The surface this nanobody covers is partly helix and partly loop, a mix of aromatic, aliphatic and charged side chains. It belongs to an Achromobacter aerobactin siderophore biosynthesis IucA/IucC-like C-terminal domain-containing protein.

Target sequence: MCAGTLRGNSTMIPVLAPLFPGDWAAHGDGVALAGENACGQPTVAQLLEDAEALPLILARQARHFGAAALAPVASVWTLTYFWRLLPPVAAAASVLQRVLPTAARQVKPQFDGDGAVLRLLIPHDGQAQPGRDTHARYAPLLHEHLEPLATRLAQCARLSPKITWGNVARYLDLTLSQLMQAMPGNSQLAQDRALLLDAPLWRGEPNPMYRAPREVLRDTPQGPRARALLRRCCLYYMLPGHGYCDLCPLSAPNRPTRETRGA

Starting nanobody: EVQLVESGGGLVQAGGSLRLSCAASGRTASTFDMGWFRQAPGKERTFVARIILPLEDTYYADSVKGRFTISRDNAKNTVYLQMNSLKPEDTAIYYCAASRPGRGPNSPSYWGQGTQVTVSS

The predicted pose of the binder on its target:
Amino acid sequence: MCAGTLRGNSTMIPVLAPLFPGDWAAHGDGVALAGENACGQPTVAQLLEDAEALPLILARQARHFGAAALAPVASVWTLTYFWRLLPPVAAAASVLQRVLPTAARQVKPQFDGDGAVLRLLIPHDGQAQPGRDTHARYAPLLHEHLEPLATRLAQCARLSPKITWGNVARYLDLTLSQLMQAMPGNSQLAQDRALLLDAPLWRGEPNPMYRAPREVLRDTPQGPRARALLRRCCLYYMLPGHGYCDLCPLSAPNRPTRETRGA
Amino acid sequence: EVQLVESGGGLVQAGGSLRLSCAASGRTASTFDMGWFRQAPGKERTFVARIILPLEDTYYADSVKGRFTISRDNAKNTVYLQMNSLKPEDTAIYYCAASRPGRGPNSPSYWGQGTQVTVSS
């Protein structure tokens, strides 16, 4: 049942506000409570099931970028999507042990005129679930939202799910690492990050977010230093006006040699 | 609202260096893609460098790779452009720009007023 009206500009969910102080607040307001004016708006699940909805969103993004290929457009689109979704949900799950209602059937997205994600609306501010393990607290996000999204993007934009999950891992790393710096004694944060990003298995299956970064040497004034490469390229270099970023695993200086590739 | 203020421009000899600063106001500098563009007299504005926030991937126009470095100071909401080995063809008004994520390098939503860089031979 729809109740109330979402008022004003982006309003951070109150229980999350202490986790996103100062300039970090813009990372916490990508998820908001749905009001009465969101009643009847489609959910993410409905948009993914519709044959044309996501393809039309990506076509608007492709026109905005001046791009012909959809895979790089979709990859960059997921970076904006995950920026709005992942910081508030991961902060709730790992700091507050609070599971937000983030299944694709529960979330209503808002887009700007070019198809970029502005905000994601949820029906309530979730429930604290102390004592629930990492897998249980993250399951609605990972298995009931991100898996269907990755599958649909592969179908309609030919975006490899490995790239999509690499983009997820980058935002989880950003969020959880920032929170760990702010709360260095929080062992649950450290455990959640390790299980999500540093364990080769997730629930007994290969972990799609697993970070096993290949390193390259970079010259510095203090001599060669190892730099961790991105696990997966986000394909941003394929958009007009870009080249490879410094840590892209696909750029020529960062590609493995014949010897290192065989190892 | 986003306000962007550039500083650090001036006159410099070829081969010299300058560091441009862009102070961002409001709550947007940590979450927007930030970039530098330049406009030579009689020419259109062109891309120079971009930092994709919050992940901080950096990108450069071919004409400045290896000479220019974009960076960010999160505590000061400030983005920098370090310009080394300057050439006369780098002479331009340099603009700081901010884009919402997913908008691409050529569609900034907000612009500063610009700062003049003049490289003399």
């Amino acid at each position: 049942m729809c109740a109330g009206t979402l008022r004003g500009n982006s309003t951070m969910i109150p229980v999350l506000a202490p986790l996103f102080p100062g300039d970090w607040a813009a990372h916490g307001d990508g998820v908001a409570l749905a009001g009465e004016n969101a009643c009847g708006q489609p959910t993410v699940a409905q948009l993914l099931e519709d044959a044309e909805a996501l393809p039309l969103i990506l076509a608007r993004q492709a026109r905005h970028f001046g791009a012909a290929a959809l895979a790089p457009v979709a990859s960059v689109w997921t970076l904006t999507y995950f920026w709005r979704l992942l910081p508030p949900v991961a902060a709730a799950a790992s700091v507050l042990q609070r599971v937000l209602p983030t299944a694709a059937r529960q979330v209503k997205p808002q887009f700007d005129g070019d198809g970029a994600v502005l905000r994601l609306l949820i029906p309530h501010d979730g429930q604290a679930q102390p004592g629930r393990d990492t897998h249980a607290r993250y399951a609605p996000l990972l298995h009931e939202h991100l898996e269907p999204l990755a599958t649909r993007l592969a179908q309609c934009a030919r975006l490899s799910p490995k790239i999509t999950w690499g983009n997820v891992a980058r935002y989880l790393d950003l969020t959880l690492s920032q929170l760990m710096q702010a709360m260095p004694g929080n062992s649950q944060l450290a455990q959640d990050r390790a299980l999500l990003l540093d364990a080769p298995l997730w629930r007994g299956e290969p972990n799609p977010m697993y970070r096993a970064p290949r390193e390259v040497l970079r010259d510095t004034p203090q001599g060669p230093r190892a730099r961790a490469l991105l696990r997966r390229c986000c394909l941003y270099y394929m958009l007009p006006g870009h080249g490879y970023c410094d840590l892209c695993p696909l750029s020529a200086p960062n590609r493995p040699t014949r010897e290192t590739r065989g190892a | 609202e986003v306000q962007l203020v550039e500083s650090g421009g001036g006159l410099v000899q070829a081969g010299g260096s300058l560091r441009l600063s862009c102070a961002a106001s409001g709550r947007t500098a940590s979450t927007f893609d930030m970039g530098w563009f330049r406009q030579a007299p009689g020419k259109e504005r062109t891309f120079v460098a971009r930092i994709i926030l919050p992940l901080e991937d950096t990108y450069y126009a071919d004409s400045v790779k290896g000479r220019f470095t974009i960076s960010r100071d999160n505590a000061k909401n400030t983005v920098y452009l370090q310009m080394n080995s300057l050439k006369p063809e780098d002479t331009a008004i340099y603009y700081c720009a901010a884009s919402r994520p997913g908008r691409g390098p050529n569609s900034p939503s907000y612009w500063g007023q610009g700062t003049q860089v003049t490289v003399s031979s």

All structures and binding outcomes here are computed predictions, not measurements. Residues are numbered sequentially along each chain, without an antibody scheme, and every substitution is in the binder. The starting design is the current lead until a candidate outranks it.

Q: How does a candidate with P54→D and L55→I in CDR2 and P101→E in CDR3 fare?

A: It ranks far lower than the current lead. In the lead, both prolines rest against target W83, and binder L55 lies on target R170, Y171 and L174. Placing carboxylates beside this largely hydrophobic patch may be costly, but the candidate has no reliable pose to confirm that.

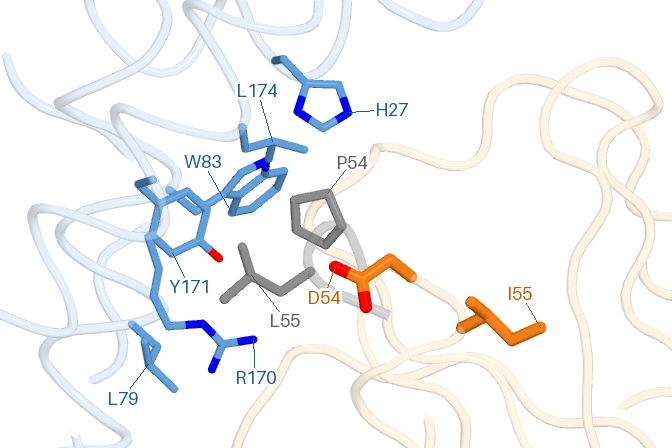
L55→I and P54→D laid onto the earlier pose near target W83 and Y171, with old side chains gray, new ones orange and target residues blue. These views use one predicted model apiece and draw its polar contacts as dashes; the text follows the consensus of the predictions, so the two can differ.

Q: What happens with P54→Y, L55→W and, in CDR3, R103→L?

A: The candidate underperforms in silico. Leucine cannot keep binder R103's salt bridge to target D114, and two large rings might crowd the patch around target Y171. With the placement uncertain, both explanations are conjecture.

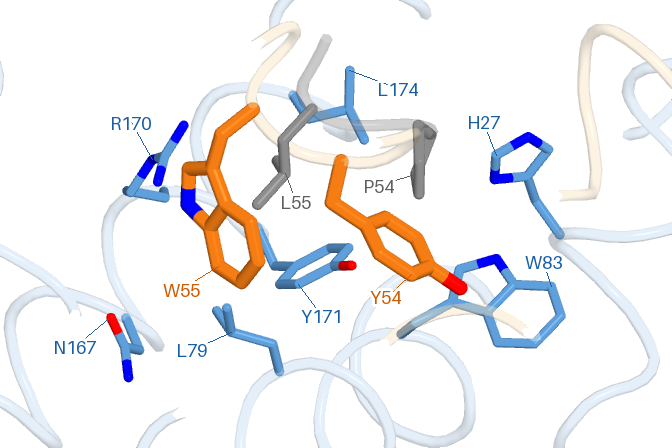
P54→Y and L55→W laid onto the earlier pose beside target W83, R170 and Y171.

Q: What about R27→I in CDR1, with L55→K and G102→R?

A: This candidate is far inferior by the score, and its pose is unresolved. In the lead, binder R27 touches target A25, while binder G102 grazes target H64 and F65. Lysine at 55 would bring a positive charge near target R170, and arginine may not fit where glycine sits.

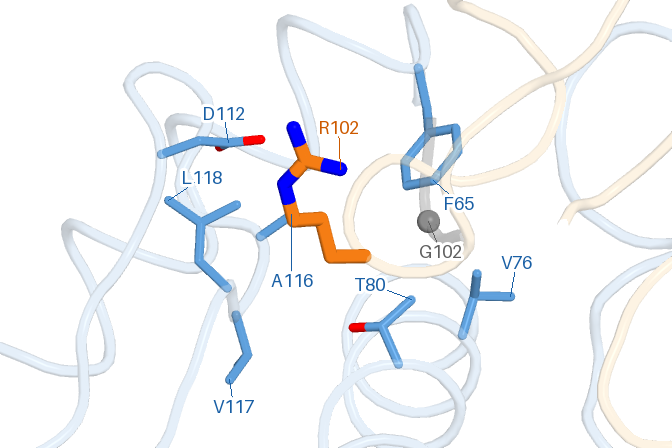
G102→R laid onto the earlier pose among target F65, T80 and D112.

Q: How do R27→I and G102→R perform alongside Y59→L in CDR2?

A: The modelled interface deteriorates sharply. Binder Y59 lies along the target loop G243, Y244 and C245, which a branched leucine may cover less well than a flat ring. No dependable pose emerges, and the other two substitutions could equally be responsible.

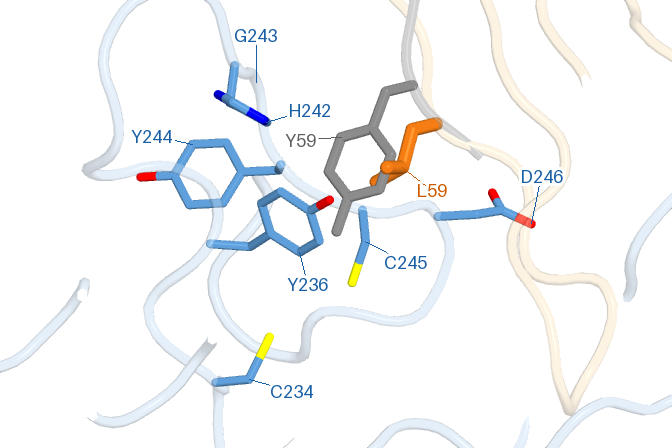
Y59→L beside target G243, Y244 and C245.

Q: What comes of T31→V in CDR1 with P101→Q?

A: The candidate ranks higher and becomes the current lead, carrying both substitutions forward. Binder T31 touches target A26, whereas valine finds no steady partner. Glutamine at 101 trades proline's packing against target W83 for glancing contacts with target Q61, H64, F65, T80 and A116. These contacts do not explain the gain.

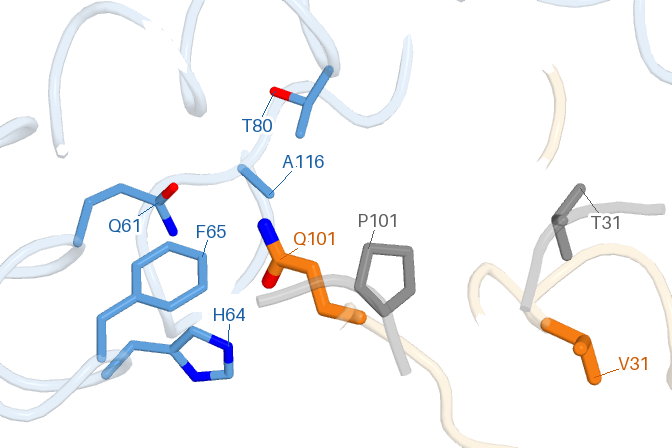
P101→Q and T31→V, with the old binder laid onto the new pose and target H64, F65 and T80 drawn.

Q: How does the CDR2 combination P54→Y, L55→V and Y59→V compare?

A: It underperforms heavily in silico and cannot be placed with confidence. In the current lead, binder P54 and L55 together cover target H27, W83, R170, Y171 and L174. Valine may be too short to replace either the leucine there or binder Y59 against the target loop.

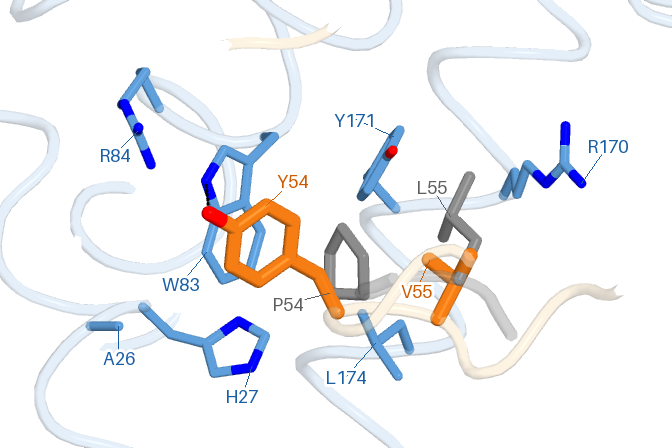
P54→Y and L55→V near target W83, Y171 and L174.

Q: What is the effect of D57→Y, Y59→L and G102→I?

A: The candidate ranks far lower. Tyrosine removes the charge that pairs binder D57, in CDR2, with target R170, and the ring at 59 goes too. Isoleucine adds bulk where binder G102 skims target F65 and Y236. Any of these could matter, since the new contacts cannot be established.

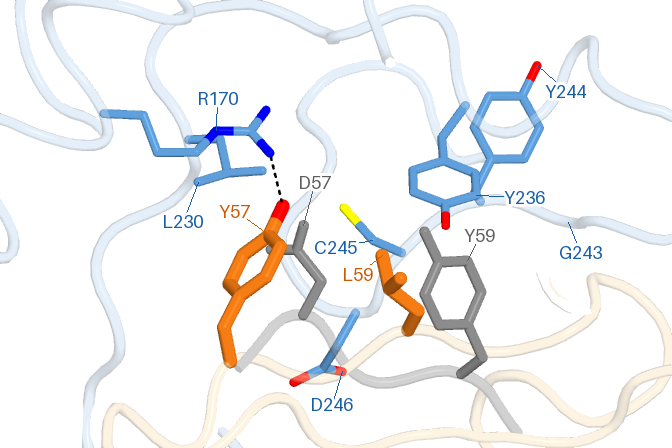
D57→Y and Y59→L with target R170, Y244 and C245.

Q: Where do Y59→D, R103→F and P105→F leave the design?

A: Far below the current lead by the score, and without a trustworthy pose. In the lead, binder R103 hydrogen-bonds to the backbone of target H64, and binder P105 meets target G241. Phenylalanine offers neither arginine's hydrogen-bonding side chain nor proline's constraint on CDR3, and aspartate is probably a poor substitute for the ring at 59.

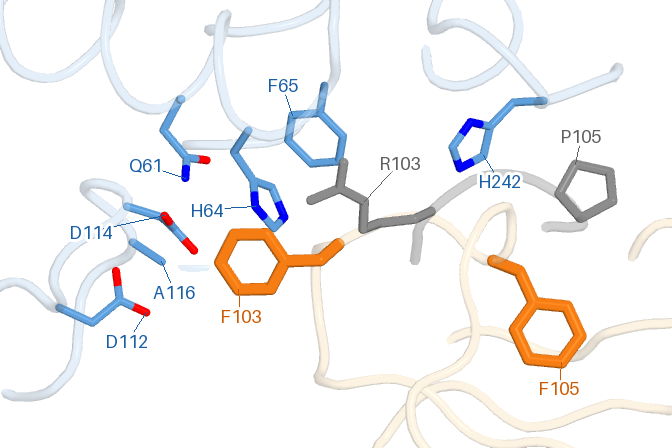
R103→F and P105→F laid onto the earlier pose near target H64, D114 and H242.

Q: How does a candidate with F32→Y in CDR1, P54→Q and R103→A fare?

A: The modelled interface deteriorates. Tyrosine at 32 keeps target W83 and adds target T80, but glutamine at 54 loses target Y171 and L174, and alanine at 103 loses the hydrogen bond to target H64. Packing by binder L55, Y59 and Y60 also thins. These losses plausibly outweigh the added contact.

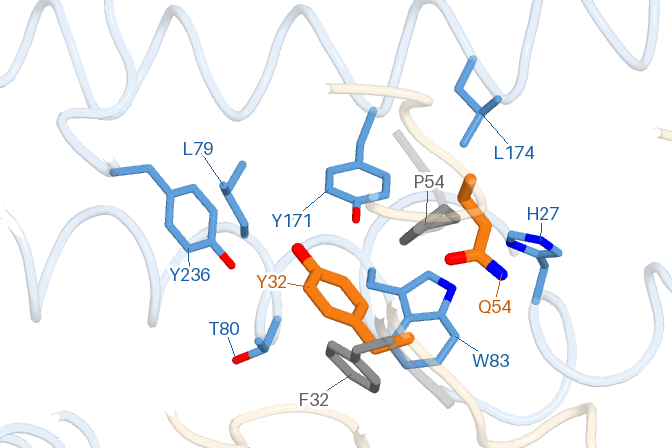
P54→Q and F32→Y around target H27, T80 and W83.

Q: What happens with G104→S, N106→L and S107→T, all in CDR3?

A: The candidate outperforms the current lead in silico by a wide margin, and all three substitutions carry forward. Where binder G104 only brushes target G241 and H242, serine settles against target F65. Binder N106 has no steady partner, but leucine reaches target P240 and G241, a surface that should suit a nonpolar side chain. Position 107 makes no lasting contact either way.

Elsewhere, binder F32 gains target V76, L79 and Y236, while binder P54 and L55 each lose some packing. Better CDR3 packing is a likely explanation, though no single substitution can be credited.

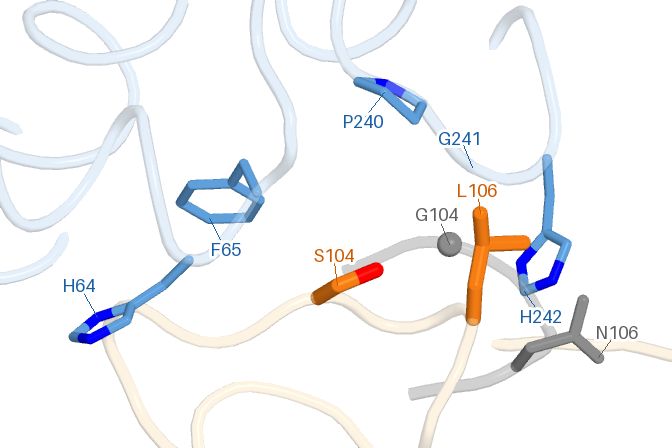
G104→S and N106→L, with the old binder laid onto the new pose, near target F65, P240 and G241.

Q: What about D33→E in CDR1, with Q101→P and S109→D in CDR3?

A: The modelled interface improves, making this the current lead. Binder D33 scarcely reaches target Y236, whereas glutamate, one carbon longer, packs against it and forms a hydrogen bond, as binder R50 gives up its own bond to that tyrosine. The restored proline at 101 keeps target T80 and exchanges target A116 for W83. Position 109 has no steady contact before or after, and binder R103 gains a salt bridge to target D112. Glutamate's reach and proline's packing may both contribute.

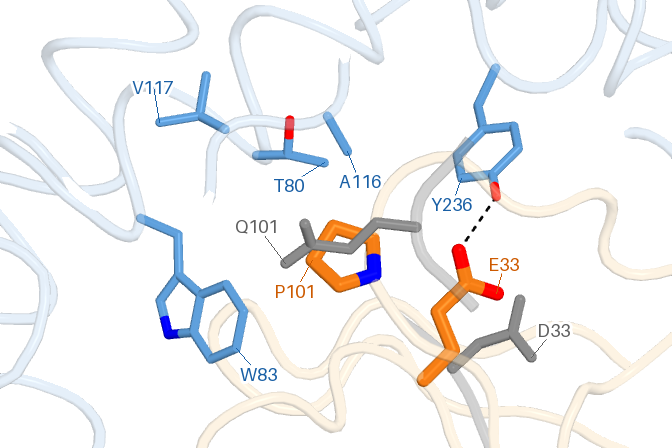
Q101→P and D33→E with target T80, W83 and Y236.

Q: What comes of L55→F with P105→K?

A: The candidate is far inferior by the score. Phenylalanine keeps leucine's partners and adds target L174. Lysine hydrogen-bonds to the backbone of target G241 but abandons proline's contact with target F65. The cost may lie partly farther off: binder F32 loses target L79, binder F47 loses target H242, and binder R103 loses its bridge to target D112.

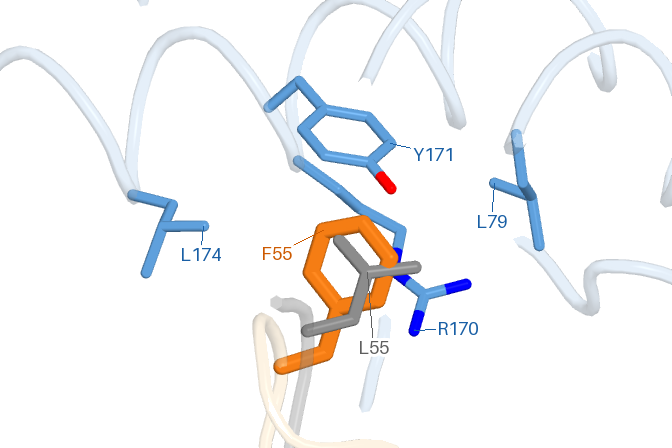
L55→F against target L79, R170, Y171 and L174.

Q: How do F32→L, T58→F in CDR2 and R103→E perform together?

A: They rank far lower, and the pose shifts. Binder F32 sits against target L79, T80 and W83, and leucine holds none of them. Glutamate at 103 touches target H64 but forfeits the salt bridges to target D112 and D114, which probably repel it. Position 58 keeps its backbone hydrogen bond to target D246 and adds packing there, so it seems the least likely cause.

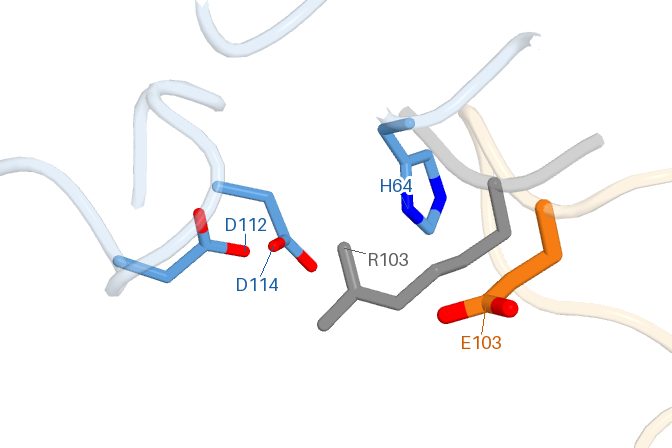
R103→E near target H64, D112 and D114.

Q: What is the effect of S30→G in CDR1 with P54→F?

A: The ranking is essentially unchanged, so the current lead stays. Either residue at 30 only grazes target W83. Phenylalanine at 54 retains target W83 and Y171 and extends to target W24, H27, P87 and L174. A ring apparently fits here, so bulk at 54 alone is unlikely to explain the tyrosine candidates, but the wider contact brings this pair no clear gain.

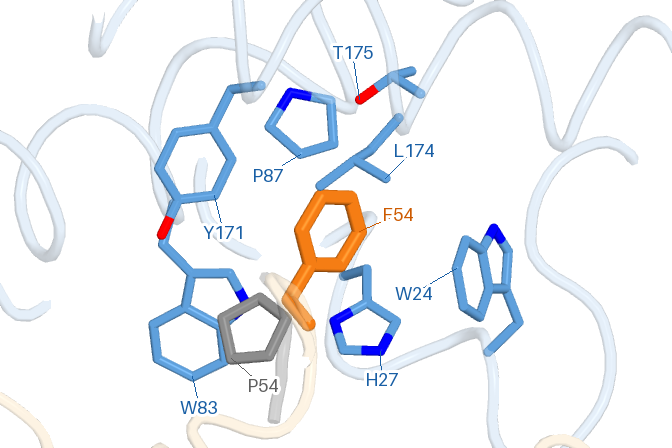
P54→F among target W24, H27, W83 and Y171.

The best design overall carries T31→V, D33→E, G104→S, N106→L, S107→T and S109→D, with proline back at 101. It ranks far higher than the start, and its interface is predicted with confidence.

Final nanobody: EVQLVESGGGLVQAGGSLRLSCAASGRTASVFEMGWFRQAPGKERTFVARIILPLEDTYYADSVKGRFTISRDNAKNTVYLQMNSLKPEDTAIYYCAASRPGRSPLTPDYWGQGTQVTVSS

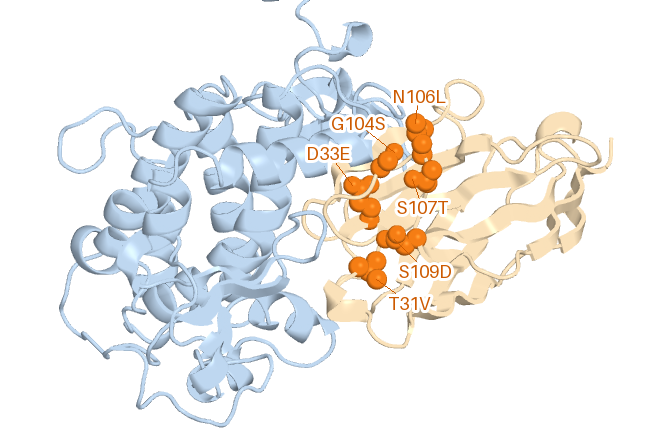
The whole final complex, with the target pale blue, the binder pale orange and side chains that differ from the start as orange spheres.

On the target's helical patch of L79, T80, W83 and Y171, the predictions favor nonpolar binder side chains: F32, L55 and proline or phenylalanine at 54. Binder P101 joins them, although glutamine also serves in earlier leads. Along the target loop from P240 to D246, they favor leucine at binder position 106, proline at 105, tyrosine at 59 and a backbone hydrogen bond from 58, with a small serine at 104 against nearby target F65. The preferred polar pairings are binder E33 with target Y236, binder D57 with target R170, and binder R103 with target D112 and D114.

The predictions disfavor candidates that put charge at binder position 54 or 55, reverse or remove the charge at 103, lose the ring at 32 or 59, or replace L55, D57, G102 or P105. Every candidate changes several residues at once, so these preferences are inferred from combinations and remain tentative for any one position.